Designing a nanobody against a bacterial RNA polymerase sigma-70 factor

Target, DNA-directed RNA polymerase sigma-70 factor: MKQAEFVNTILPFKDRLYRIAKRYLVSTDEANDAVQEVFLKLWKNKKSLKKYRSAEAFAITMTKNYCLDRLKSKQASNLKIVHSNYQNRDNLEAKIEADDGVALVFKIMDSLPEQQKIILQLRDVEQFEFAEIAKMIDSNETAVRVALSRARKKVRDQMVKQYNYGIQ

Starting nanobody, numbered sequentially along the chain: QVQLQESGGGLVQPGGSLRLSCAASGFIFNKAIMYWVRQAPEKGLEWVSTIMPDPSSTYYKDSVKGRFTVSRDNAKNTLYLQMNSLKPEDAAQYYCAATTIDGYKRTTYRGQGTQVTVSS

The predicted pose of the binder on its target:
């Protein structure tokens, strides 16, 4: 595989890989590093890319595995998950610091168990079909649907709990 | 430049219905998490509902669950809120809000709002 063919194959999904890595790692710099490392590994394994029906599915799997490994190595170092909120004014198109609830869904998603987190990201944000998701994570559609249902329930329960607690 | 334009507010009696719309432009709508929030006079913003880029994934504040339905049309870049069985406590300025993800940053925007008044 020539370099130009490789770039054309993988570049269209670079932003998606970044969003997935950002979900796990939170840090912009670490998410960029993850995507860069995944691209380097894909290039080294470009022969294997031709074996897969979807280079994107393969790259997503590599991104997930890299991020999980990165988090494991950071467990002994005090890793902090941080969300950025914008200060908002009352203008049209104004950047918003609405109640934590407007930005809260991403914060709650970041706190989910790893498999629920990736399934929620792949389905509810990236909008992959269930069959594709099942293949990406070495599972089946039934298990993906169950895990998604559980992930959505946890998000809903936390949204309600945190708003009700803050309202007191 | 991001634009969020709410419409469909008005005056209704208790038990009545309204359908709010929010026309969005200036960002990738089908990848944004969309929200409805509201504000009564001299009160803080209150979260009402969230809908994920996948329209089947929706969340509601307990007090509106079963009465309000959030939906989106990703082809028309439009967010909706169907409000049924309206109560006086639902009276507020309703805002459409969006959280987008551009390559490196998460950005949240809010519209100017549409007024919902519930009076007997």
């Amino acid at each position: 595989m020539k370099q130009a063919e490789f770039v054309n194959t993988i570049l269209p999904f670079k932003d998606r890989l970044y969003r997935i890595a950002k979900r796990y790692l939170v840090s912009t710099d670490e998410a960029n590093d993850a995507v860069q490392e995944v691209f380097l590994k894909l290039w080294k394994n470009k022969k294997s890319l031709k074996k897969y029906r979807s280079a994107e599915a393969f790259a997503i799997t590599m991104t997930k595995n890299y991020c999980l490994d990165r988090l494991k190595s950071k467990q002994a170092s005090n890793l902090k998950i941080v969300h950025s909120n914008y200060q908002n004014r009352d203008n049209l198109e104004a950047k918003i610091e609405a109640d934590d609830g407007v930005a809260l869904v991403f914060k709650i998603m970041d706190s989910l168990p790893e498999q629920q987190k990736i399934i929620l990201q792949l389905r509810d944000v990236e909008q992959f079909e269930f069959a594709e998701i099942a293949k990406m994570i070495d599972s089946n559609e039934t298990a993906v649907r169950v895990a998604l249902s559980r992930a959505r329930k946890k998000v809903r329960d936390q949204m309600v709990k945190q708003y009700n607690y803050g309202i007191q | 430049q991001v634009q969020l334009q709410e419409s469909g507010g008005g005056l209704v009696q208790p038990g009545g219905s309204l359908r709010l719309s929010c026309a969005a432009s200036g960002f990738i709508f089908n990848k944004a998490i969309m929200y409805w929030v509201r504000q009564a006079p001299e009160k803080g913003l209150e979260w009402v509902s969230t809908i994920m880029p996948d329209p089947s994934s929706t969340y509601y504040k307990d007090s509106v669950k079963g009465r309000f339905t959030v939906s989106r049309d990703n082809a028309k870049n439009t967010l909706y809120l169907q409000m049924n069985s309206l109560k006086p406590e639902d009276a507020a300025q309703y805002y459409c809000a969006a959280t987008t993800i551009d390559g490196y940053k998460r950005t949240t925007y809010r519209g100017q709002g549409t007024q919902v008044t519930v009076s007997s």

Every structure and outcome here reflects how a prediction model sees the interface, and none comes from an experiment.

1. Q: What does changing binder tyrosine 59 to glutamate in CDR2 do? A: Predicted binding is reduced. Tyr59 rests against target Val155 and Arg156, whereas the variant cannot be placed reliably. Glutamate could in principle pair with arginine, but this helical surface probably favors a broad ring over a charge. The starting design remains the template.

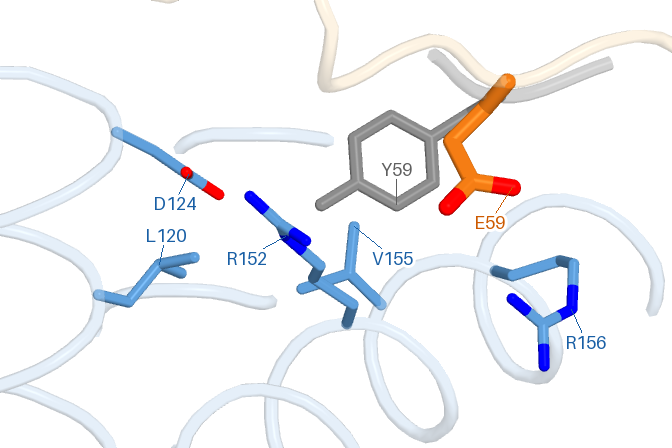
Tyrosine 59 to glutamate, with the old side chain gray, the new one orange and target residues, including Val155 and Arg156, blue. Dashes in these pictures mark polar contacts in a single prediction; the text goes by what most predictions agree on, which may be fewer bonds.

2. Q: What follows from changing binder tyrosine 35 to asparagine in CDR1 and proline 53 to leucine in CDR2? A: Predicted binding is greatly improved. Tyr35 lies against target Val102 and hydrogen-bonds to its backbone, while Asn35 only grazes it. Leu53 keeps proline's contact with target Gln127 and takes over from binder Asp54 a backbone-to-backbone hydrogen bond with target Asp124. Leucine has the backbone NH that proline lacks, which may allow this. The pose also shifts, bringing binder Leu45 against target Asp99 and binder Tyr59 against target Val105 and Met159. This variant alone cannot apportion the credit, and both substitutions enter the template.

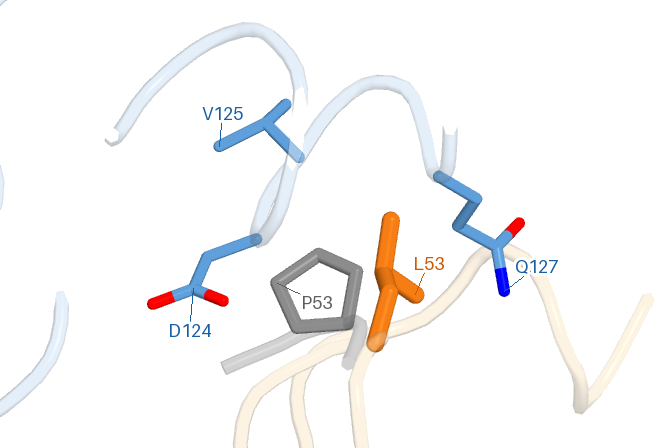
Proline 53 to leucine, beside target Asp124, Val125 and Gln127.

3. Q: How does the binder fare with isoleucine 33 to tyrosine and methionine 52 to asparagine? A: The pair is predicted to weaken binding sharply. In the template, Ile33 touches target Val102 and Phe106, and Met52 touches target Val105 and Asp124. The variant has no dependable pose. Adding polar groups to this largely nonpolar patch may be costly, though neither substitution can be singled out. Both are dropped.

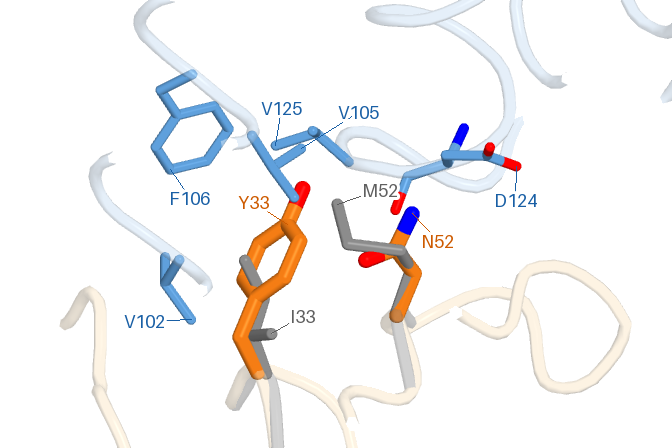
Isoleucine 33 to tyrosine and methionine 52 to asparagine, laid onto the earlier pose, with target Val102, Val105, Phe106 and Asp124.

4. Q: What happens on returning binder asparagine 35 to tyrosine? A: Predicted binding is essentially unchanged. Where Asn35 only brushes target Val102, the ring covers target Asp100, Gly101 and Val102, and binder Thr50 gains a hydrogen bond to that glycine's backbone. Since the reversal makes so little difference, Leu53 probably accounts for the gain in variant 2. The template keeps Asn35.

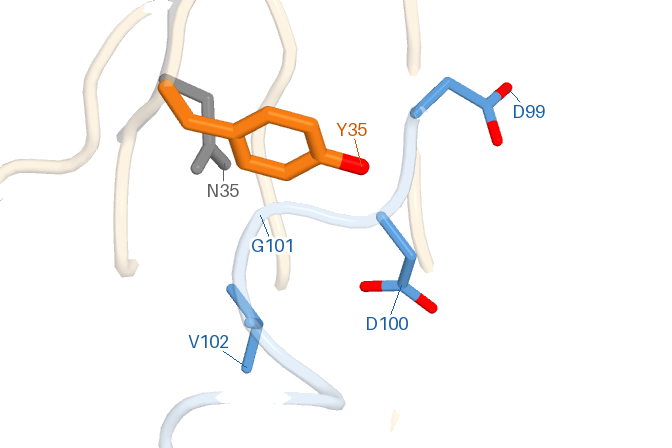
Asparagine 35 to tyrosine, with target Asp99, Asp100, Gly101 and Val102.

5. Q: What is the effect of binder arginine 106 to lysine in CDR3? A: Predicted binding stays about level. Either side chain lies against target Phe106, suggesting that this contact does not depend on arginine's guanidinium group. Arg106 stays in the template.

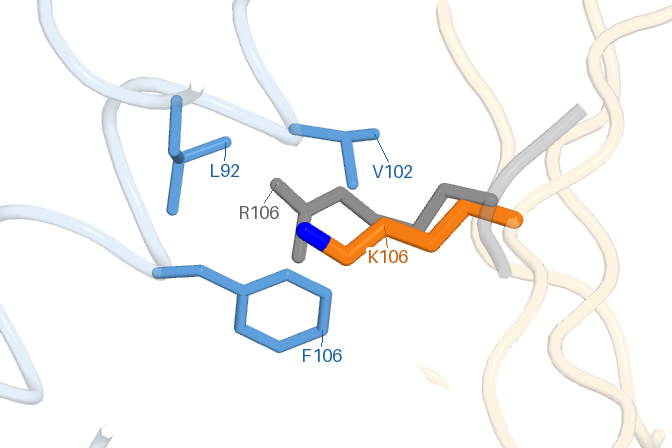
Arginine 106 to lysine, with target Leu92, Val102 and Phe106.

6. Q: What comes of combining binder tyrosine 59 to glutamate with isoleucine 101 to leucine? A: Predicted binding is greatly reduced. The template's Tyr59 now spans target Val105, Val155, Arg156 and Met159, and its Ile101 meets target Phe106. No reliable placement emerges for the variant. Losing the ring plausibly contributes, as in variant 1, but the leucine's share is unknown. Neither substitution is kept.

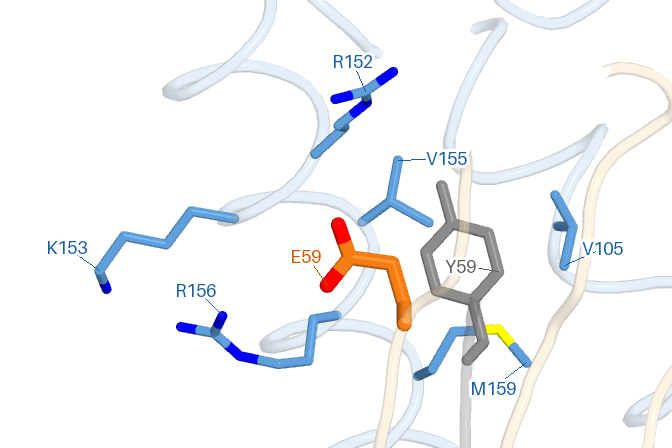
Tyrosine 59 to glutamate, with target Val105, Val155, Arg156 and Met159.

7. Q: What does binder tyrosine 104 to leucine do in CDR3? A: It is predicted to strengthen binding. Tyr104 contacts target Tyr18, while Leu104 reaches both that residue and target Asp15. The smaller, branched side chain may fit more closely against this helix. Leu104 joins the template.

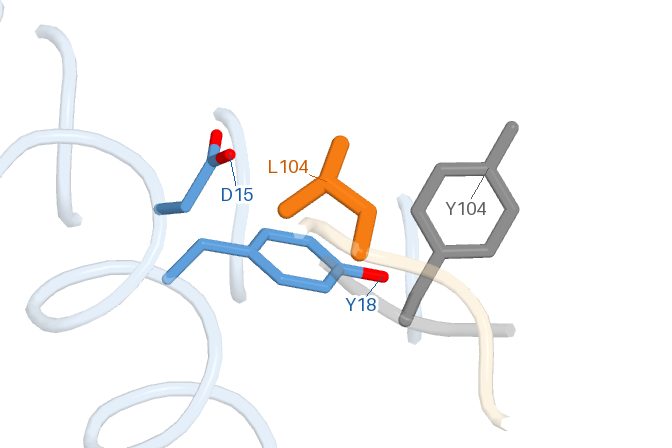
Tyrosine 104 to leucine, beside target Asp15 and Tyr18.

8. Q: How does binder serine 57 to alanine turn out? A: Predicted binding falls steeply. Ser57 hydrogen-bonds to target Asp124 and sits against target Arg152, and with alanine the binder's position becomes uncertain. Only a hydroxyl is removed, so its bond to the aspartate is probably important. The template retains Ser57.

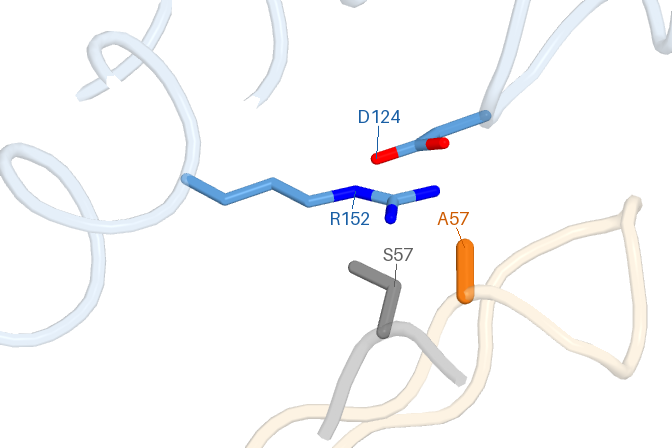
Serine 57 to alanine, with target Asp124 and Arg152.

9. Q: What follows from binder isoleucine 33 to phenylalanine? A: Predicted binding is improved. Phe33 preserves isoleucine's contacts with target Val102 and Phe106 and extends to target Val125. A larger nonpolar side chain seems to fill this hydrophobic patch more fully. The loss in variant 3 may therefore stem from tyrosine's hydroxyl or from binder Asn52, rather than from ring size. Phe33 is carried forward.

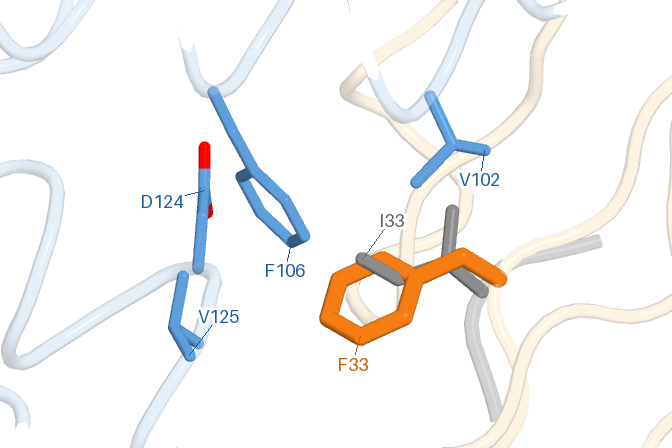
Isoleucine 33 to phenylalanine, with target Val102, Phe106 and Val125.

10. Q: And what of binder phenylalanine 33 to aspartate? A: This is predicted to weaken binding severely. Phe33 nestles among target Val102, Phe106 and Val125, whereas the variant finds no convincing pose. Aspartate likely leaves the space underfilled and brings a charge into oily surroundings. Phe33 stays.

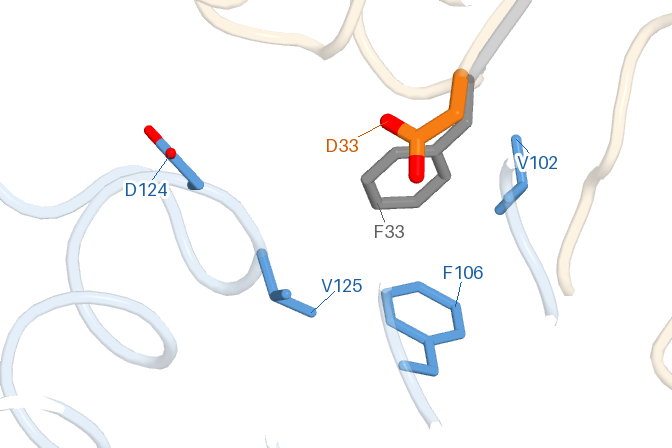
Phenylalanine 33 to aspartate, laid onto the earlier pose, with target Val102, Phe106 and Val125.

11. Q: What happens with binder serine 56 to tyrosine? A: Predicted binding is about the same. Ser56 hydrogen-bonds to target Arg152, which Tyr56 only skims. That bond appears dispensable, perhaps because binder Asp54 also engages the arginine. The template keeps Ser56.

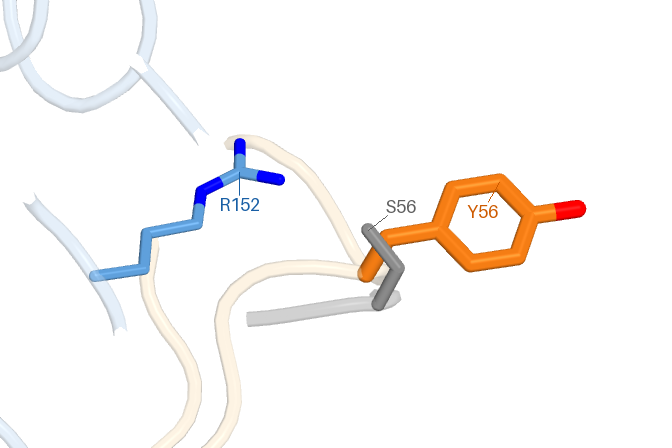
Serine 56 to tyrosine, beside target Arg152.

12. Q: What is the effect of binder glycine 103 to glutamate? A: Predicted binding is much reduced. The Gly103 backbone hydrogen-bonds to target Arg19, but Glu103 makes no consistent contact with the target despite its complementary charge. Glycine may permit a CDR3 shape that glutamate disfavors. The substitution is discarded.

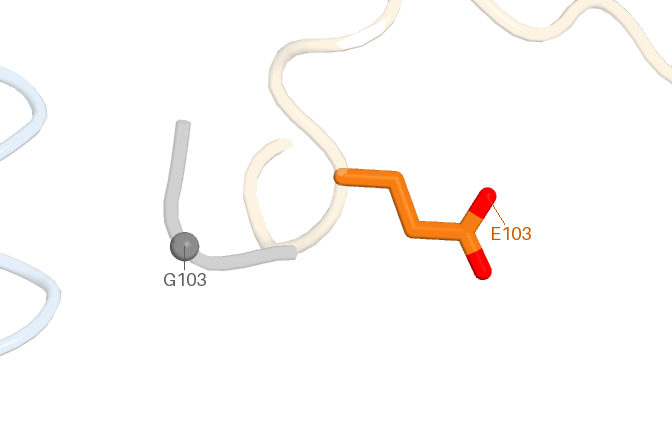
Glycine 103 to glutamate, with the old binder laid onto the new pose.

13. Q: How does the binder fare with asparagine 35 to histidine and serine 57 to arginine? A: Together they are predicted to weaken binding greatly. Asn35 has only glancing contact with target Asp99 through Val102, while Ser57 bonds to target Asp124 beside target Arg152. The variant cannot be positioned with confidence. A bulky cation could break that bond and repel the target's arginine, although the histidine may also contribute. The template stands.

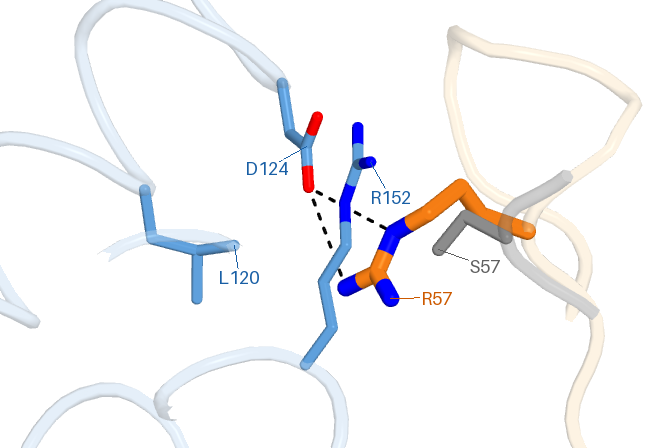
Serine 57 to arginine, with target Leu120, Asp124 and Arg152.

14. Q: What comes of binder asparagine 35 to serine with arginine 106 to tyrosine? A: Predicted binding holds roughly steady. Ser35, like asparagine, hardly reaches target Val102, and Tyr106 takes arginine's place against target Phe106. A ring apparently serves there as well as a long chain, unless the substitutions offset each other. Neither is adopted.

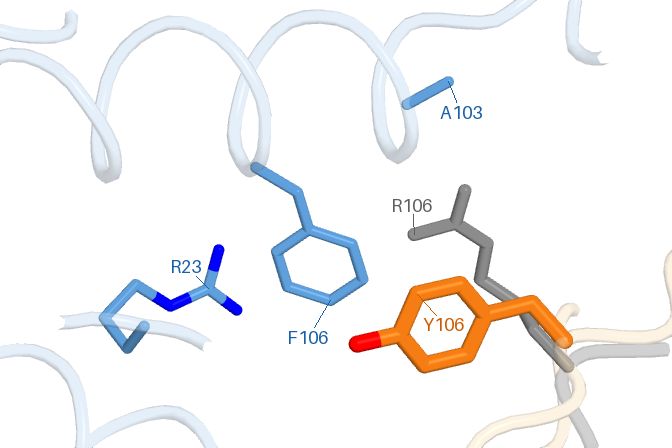
Arginine 106 to tyrosine, with target Arg23, Ala103 and Phe106.

15. Q: What does binder arginine 106 to valine do? A: Predicted binding drops sharply. Arg106 leans on target Phe106, and the valine variant has no trustworthy pose. Given that lysine and tyrosine appear tolerated, valine may be too short, or branch too near the backbone, to make this contact. The template keeps Arg106.

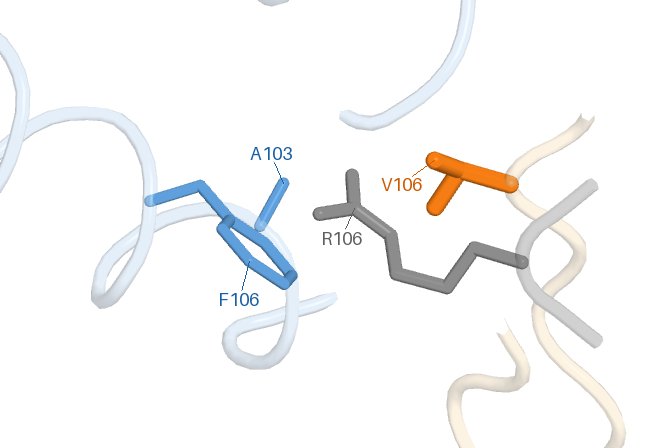
Arginine 106 to valine, with target Ala103 and Phe106.

16. Q: How does binder asparagine 30 to serine in CDR1 turn out? A: Predicted binding is effectively unchanged. Both residues hydrogen-bond to target Gln127 through their own backbone, which probably explains why the swap matters little. Asn30 remains.

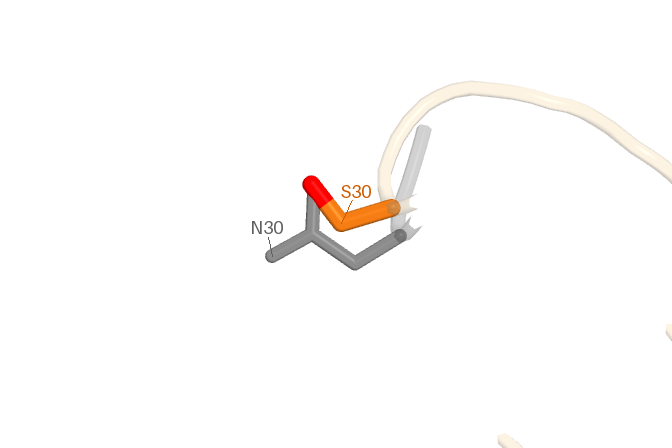
Asparagine 30 to serine in close-up.

17. Q: What follows from binder leucine 53 to tyrosine? A: Predicted binding is reduced. Leu53 lies against target Val125 and Gln127. Tyr53 instead touches target Asp124 and Gln127 and hydrogen-bonds to the backbone of target Arg123. The new bond seemingly fails to repay the lost nonpolar contact with the valine. Leu53 is retained.

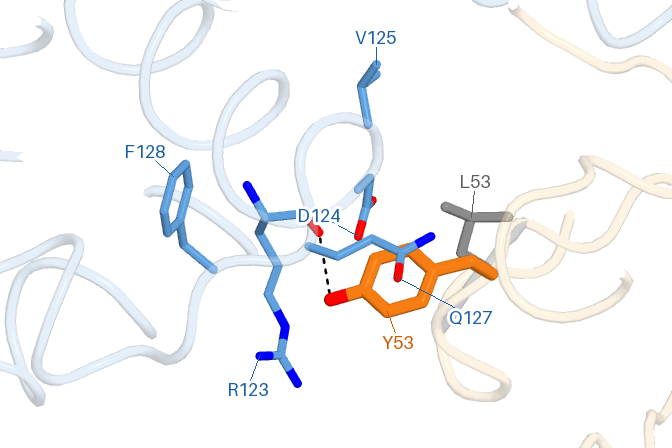
Leucine 53 to tyrosine, with target Arg123, Asp124, Val125 and Gln127.

The best design overall is variant 9, which carries isoleucine 33 to phenylalanine, tyrosine 35 to asparagine, proline 53 to leucine and tyrosine 104 to leucine. Its predicted binding is greatly improved over the start, and its interface is modelled with moderate confidence.

Final sequence: QVQLQESGGGLVQPGGSLRLSCAASGFIFNKAFMNWVRQAPEKGLEWVSTIMLDPSSTYYKDSVKGRFTVSRDNAKNTLYLQMNSLKPEDAAQYYCAATTIDGLKRTTYRGQGTQVTVSS

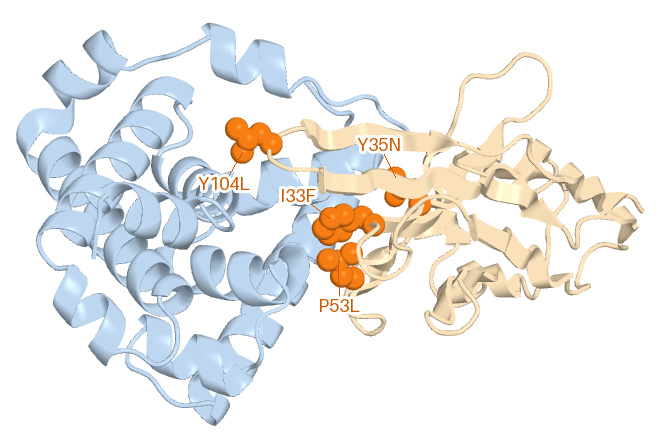
The whole final complex, with the target pale blue, the binder pale orange and side chains that differ from the start as orange spheres.

Against this target, the predictions favor well-fitted nonpolar contacts. These come from binder Phe33 on target Val102, Phe106 and Val125, binder Leu53 on target Val125 and Gln127, and binder Leu104 on target Asp15 and Tyr18. The ring of binder Tyr59 covers target Val105, Val155, Arg156 and Met159, and binder position 106 suits a long or aromatic side chain against target Phe106.

Among polar contacts, the predictions favor the small hydroxyl of binder Ser57 for target Asp124, and binder Gly103 for its backbone bond to target Arg19. The modelled salt bridges from binder Asp54 to target Arg123 and Arg152 remain untested, as do framework contacts such as those of binder Trp47. Binder positions 30, 35 and 56 allow some variety.

The predictions argue against giving the binder an acidic residue at 33, 59 or 103, removing the hydroxyl at 57, or placing valine at 106 or tyrosine at 53. Proline at 53 is probably also best avoided.